The target was a bacterial mRNA interferase, an enzyme that cleaves messenger RNA.

Target sequence: MQRGDIWWASAATPKDPEPGNRQPVLIVQVNAFNRSNIPTVLVATVTSNVDLAEAPGNVQLTRKQSRLPKSSVVDVSRIFTLDRRHLIERVGQIPTKQMTAVEDGLRLTLAL

Starting minibinder, with three helices: DEQTRRWKSIIEWIEPLLKVMQKGGSSLHLVELLLTGTTRFYAKAKAKGASPEILSSVRRLLRRAEKVYKKKKAAEQ

Structure prediction before any mutation:
Amino acid sequence: MQRGDIWWASAATPKDPEPGNRQPVLIVQVNAFNRSNIPTVLVATVTSNVDLAEAPGNVQLTRKQSRLPKSSVVDVSRIFTLDRRHLIERVGQIPTKQMTAVEDGLRLTLAL
Amino acid sequence: DEQTRRWKSIIEWIEPLLKVMQKGGSSLHLVELLLTGTTRFYAKAKAKGASPEILSSVRRLLRRAEKVYKKKKAAEQ
């Protein structure tokens, strides 16, 4: 698990294998935390509602960039902490250019 | 409709952040990110046929963001 990875996650219900009960998330925390024994991970929501790309700071991803079945958007206004046990399956790492855009969106949302 | 509600929500999201930037203390980079994002939002909403009311609201935000950017850029030169 690395910063910039997309993973399928189980929201409130752990280990639910049904596609309707899982959603993609983007790992946004520092890799020093990812290599540690800290039981949690800071993530941003990834959604197939591509109209959300209209909001400042959000980043649209093509299917090739995300390796997800549909075009998607990283919603930098919806960040949250998950227990690592909610991470079900790694999808892949987004390209550096898109991750830089996500970082800028997080700065905007957090006024940093 | 759904699209119009989404555009209104985005306007409501931009407004408080812009107010903070208008008071000063925000970096030039942060102001630039908001200006770029608002410009893109305006262009996309216009291309999708947003009402004159929506476009007017976004244009007002865009002009405010441009003013903050110009003031901040001048102060850093």

The site ran from an acidic patch at target D51 and E54, across a loop carrying A55 and P56, to a helix presenting D104, L108 and T109. Binder helices 1 and 2 lay against it. Nothing was measured: every structure and effect described here came from computational prediction.

## Round 1

Q3R was predicted to boost binding and was kept. Neither side chain at this helix 1 position held a steady target contact, although binder I10 gained one with target P56. Extra positive charge may have suited the acidic patch.

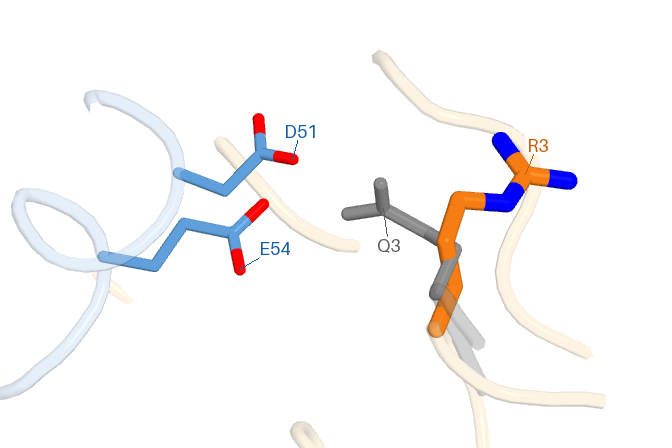
Q3R near target D51 and E54, with the old side chain gray, the new one orange and target residues blue. The close-ups each come from a single predicted structure, whose polar contacts are dashed; the text follows the consensus of the predictions, so the two can differ.

## Round 2

W13Y/L30S/L55I was expected to hurt and was dropped. Binder Y13 hydrogen-bonded to the backbone of target P56 but lost tryptophan's contact with L108. In helix 2, S30 touched only target L108, whereas leucine had also covered A111 and L112. Binder position 55 made no steady contact. Reduced hydrophobic coverage may explain the loss.

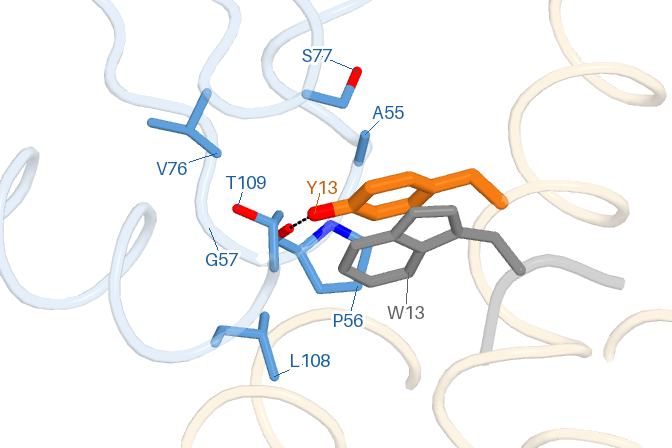
W13Y beside target A55, P56, S77, L108 and T109.

## Round 3

Predicted affinity was far lower with L34A/R40Y/F41L, which was rejected. The binder could no longer be placed reliably. In helix 2, L34 had rested on target L108 and F41 on E54, while R40 had grazed N58. Shrinking two packing residues was a plausible cause.

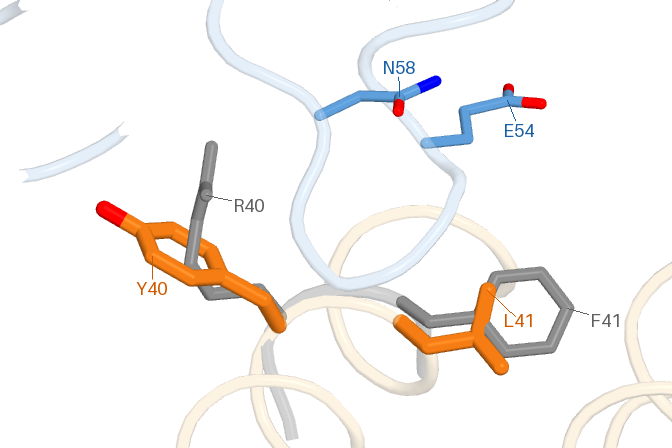
R40Y and F41L laid onto the earlier pose, near target E54 and N58.

## Round 4

R6L/G37Y/R40A was expected to be a much weaker binder and was discarded. Binder R6 had formed salt bridges with target D51 and E54, and G37 had brushed target P56. Removing two arginines near an acidic surface may have mattered, but there was no trustworthy complex to inspect.

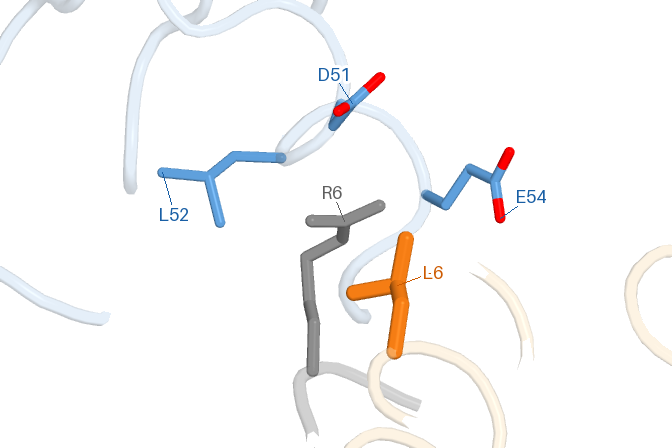
R6L near target D51, L52 and E54.

## Round 5

R6Y/I14Y/H29I was predicted to diminish binding and was set aside. Binder Y6 traded arginine's salt bridges for a hydrogen bond to target N49 and packing against L52, while Y14 stayed on target P56. Binder I29 could not replace histidine's hydrogen bond to target D104. The lost polar contacts may have outweighed the gains.

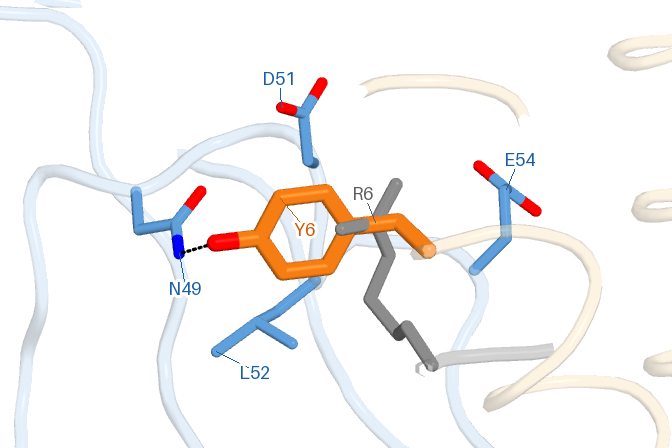
R6Y among target N49, D51, L52 and E54.

## Round 6

R6A/L30D/G37F left predicted affinity about level and was not adopted. Binder A6 lost the salt bridges, and D30 retained only target L108. As the binder shifted, its F37 spread over the target loop from A55 to N58, and its R3 paired with D51. Gains and losses apparently cancelled.

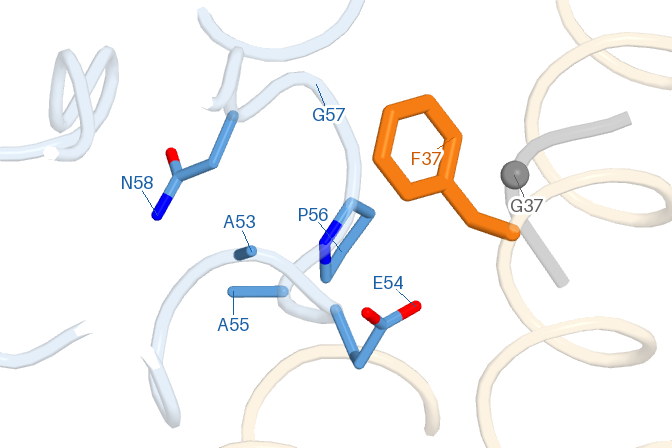
G37F beside the target stretch from A53 to N58.

## Round 7

R6T/W7F/R40K was expected to help greatly and became the best design so far. Binder T6 gave up arginine's salt bridges but hydrogen-bonded to target N49 and nestled against D51 and L52. Binder F7 exchanged tryptophan's hydrogen bond to target E54 for packing against D51, and K40 only skimmed E54.

Meanwhile, binder R3 formed a salt bridge with target D51, and I10 reached target L52. Smaller side chains may have let helix 1 seat better, though no swap was tested alone.

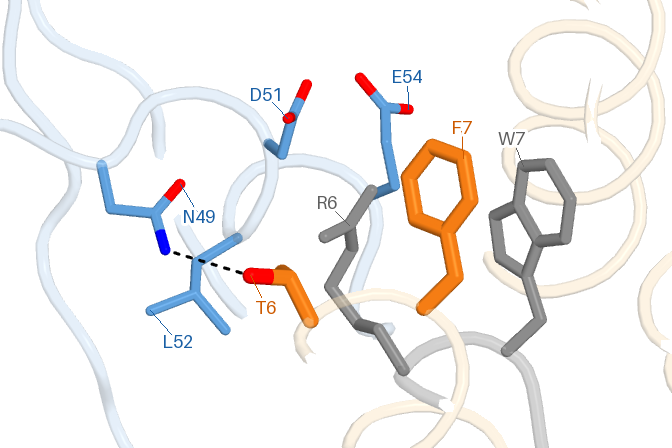
R6T and W7F with target N49, D51, L52 and E54.

## Round 8

With R3Y/I10G/K40Y, predicted affinity fell sharply, and the swaps were dropped. No dependable binding arrangement emerged. Tyrosine at position 3 removed the charge paired with target D51, and glycine deleted the side chain covering target L52, E54 and A55. Glycine may also have loosened helix 1.

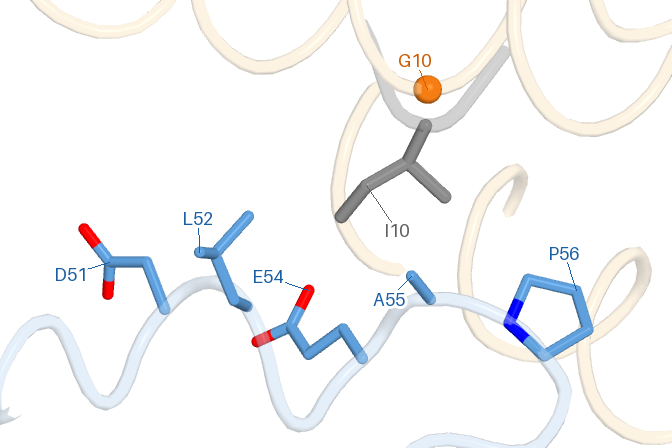
I10G near target L52, E54 and A55.

## Round 9

E2R/W13Y/G49N was expected to be a stronger binder and was carried forward. Binder Y13 gave up target L108 but added A55 and hydrogen-bonded to T109 and the P56 backbone, satisfying polar groups while keeping an aromatic ring. The binder's R2 and loop residue N49 had no lasting contacts. Tyrosine was thus a plausible contributor, although it had been in a losing combination in round 2, and the charge reversal could also have helped.

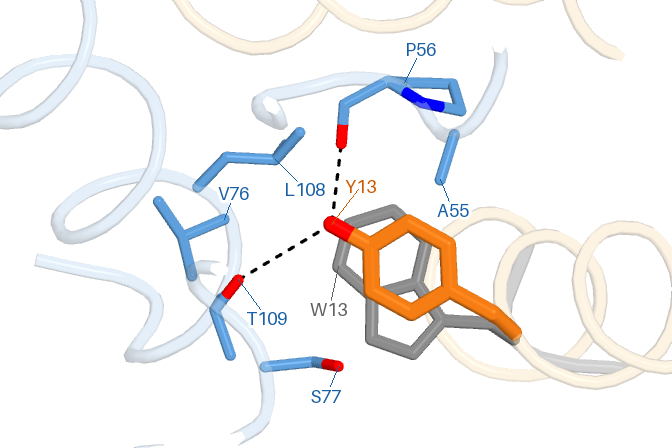
W13Y with target A55, P56, S77 and T109.

## Round 10

F7Y/L17E/F41L was predicted to diminish binding severely and was rejected. Binder Y7 moved from target D51 to hydrogen-bond with E54, which L41 still touched. In helix 1, E17 lost leucine's packing against target L108, and binder H29 lost its hydrogen bond to D104. A carboxylate beside a hydrophobic patch was a likely liability.

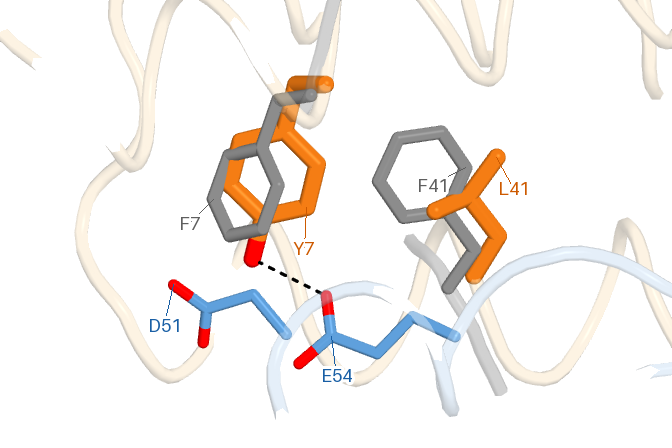
F7Y and F41L near target D51 and E54.

## Round 11

Predicted affinity was higher with S26L/L30S/V31A, and all three swaps were kept. Binder loop position 26, previously without a steady contact, now laid leucine against target L108 and A111. Binder S30 kept target L108 but lost R107, A31 stayed off the interface, and L33 gained target G57. The new leucine may have supplied the coverage missing when L30S appeared in round 2.

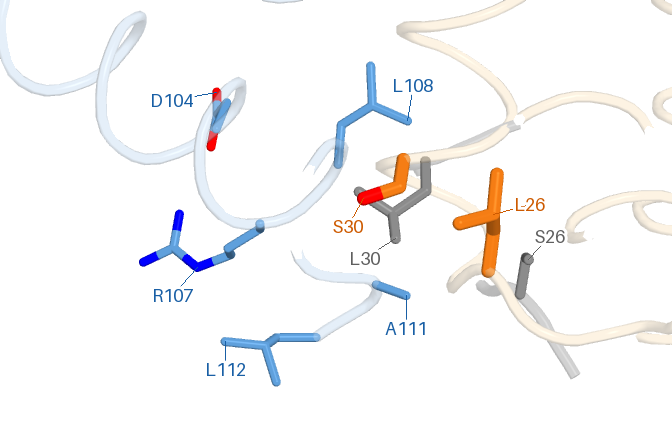
L30S and S26L beside target R107, L108 and A111.

## Round 12

S30M/T38W/K44Y, all in helix 2, was expected to hurt badly and was discarded. Binder M30 still met target L108, W38 hardly reached P56, and Y44 added a hydrogen bond to D51. However, binder I10 lost target L52, and Y13 lost A55 and its bond to the P56 backbone. The added bulk may have unseated helix 1.

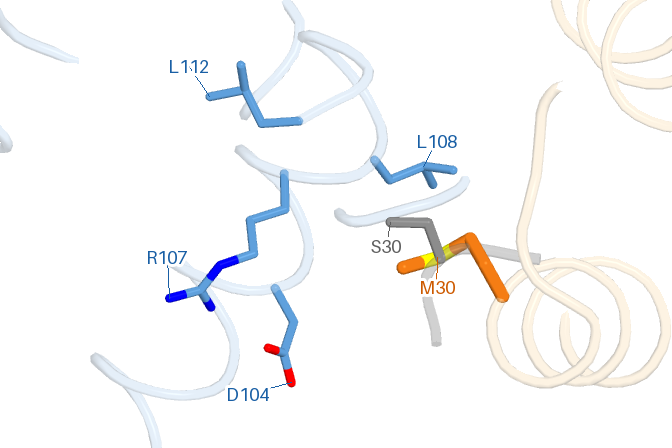
S30M near target D104, R107, L108 and L112.

## Round 13

R3F/T6M/I10T gave far lower predicted affinity and was not kept. Binder F3 lost the salt bridge to target D51, M6 lost the hydrogen bond to N49, and T10 held E54 but neither L52 nor A55. New salt bridges from binder R2 and K44 apparently could not make up for helix 1's poorer fit.

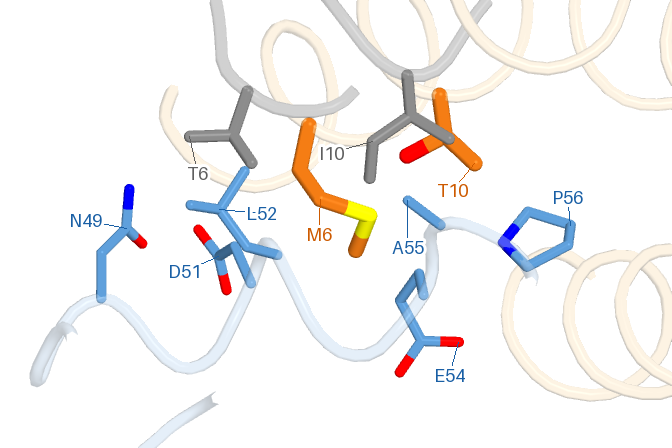
I10T and T6M with target N49, D51, L52, E54 and A55.

## Round 14

F7Y/S27A/V68A was expected to make little difference, and the best design so far stood. Binder Y7 only brushed target D51, A27 grazed target L112 as serine had, and A68 was outside the interface. This tolerance suggested that F7Y was not the main problem in round 10.

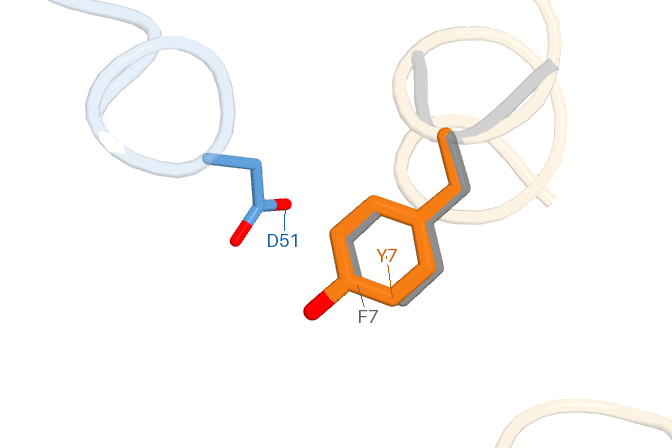
F7Y beside target D51.

## Round 15

Predicted binding was essentially unchanged by L33H, which was not adopted. This helix 2 position kept target D104 but lost G57 and L108. Binder H29 also released target D104, and L26 left L108. The contacts did not explain why these losses cost so little.

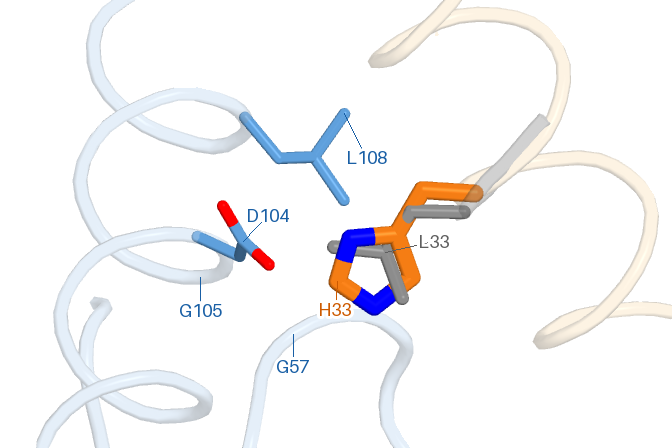
L33H among target G57, D104, G105 and L108.

## Round 16

R3Y/K40D/K44Q was expected to bind far more weakly and was dropped. The binder docked differently: position 3 moved from target D51 to R107, and positions 40 and 44 left target E54 for the region around L108. Removing three positive charges and adding a negative one probably disfavored the acidic patch.

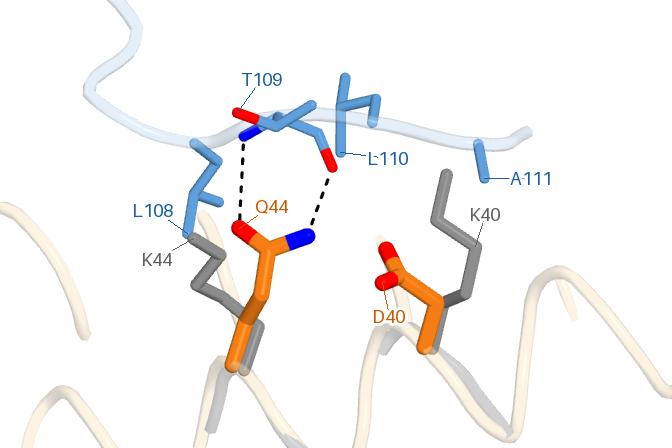
K44Q and K40D near target L108, T109 and A111, with the old binder laid onto the new pose.

## Round 17

K73Y was predicted to be neutral for binding and was left out. Neither lysine nor tyrosine at this helix 3 position steadily engaged the target.

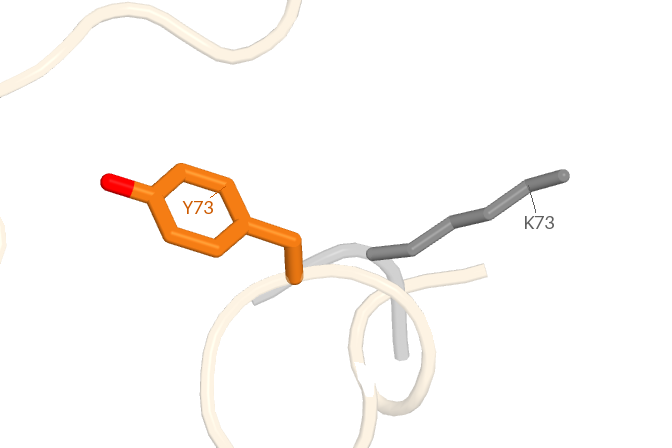
K73Y, with no target residue close enough to draw.

## Final design

The overall best came from round 11 and was expected to be a much stronger binder than the start. It carried E2R/Q3R/R6T/W7F/W13Y/S26L/L30S/V31A/R40K/G49N, and its interface was predicted with confidence.

Final sequence: DRRTRTFKSIIEYIEPLLKVMQKGGLSLHSAELLLTGTTKFYAKAKAKNASPEILSSVRRLLRRAEKVYKKKKAAEQ

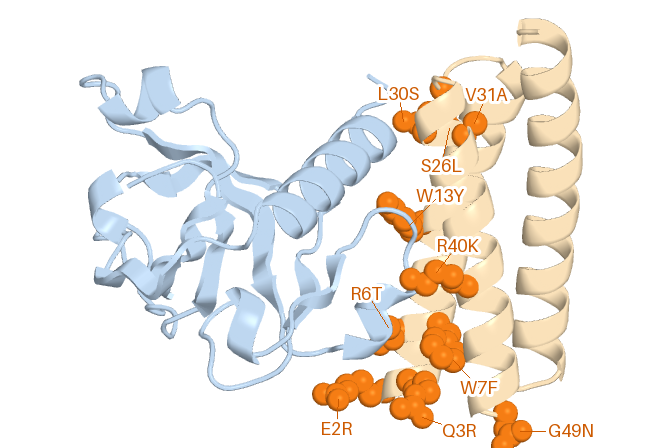
The final complex, with the target pale blue, the binder pale orange and side chains that differ from the start as orange spheres.

At the target's acidic end, the predictions favored a positively charged, closely fitting binder: R3 to pair with target D51, a small polar T6 for N49, an aromatic residue at 7, and hydrophobic I10 across L52, E54 and A55. Binder F41 and K44 also rested on target E54.

Around target P56, they favored binder Y13, with its backbone hydrogen bond, alongside nonpolar I14 and L34. Target L108 suited leucines at binder positions 17 and 26, while the contacts of binder H29 and L33 seemed more dispensable.

Most swaps were tested in groups, so individual roles remained inferences. The predictions disfavored stripping positive charge from around the acidic patch, shrinking binder I10, placing an acid at 17, and either trimming helix 2's packing residues or crowding it with several large side chains.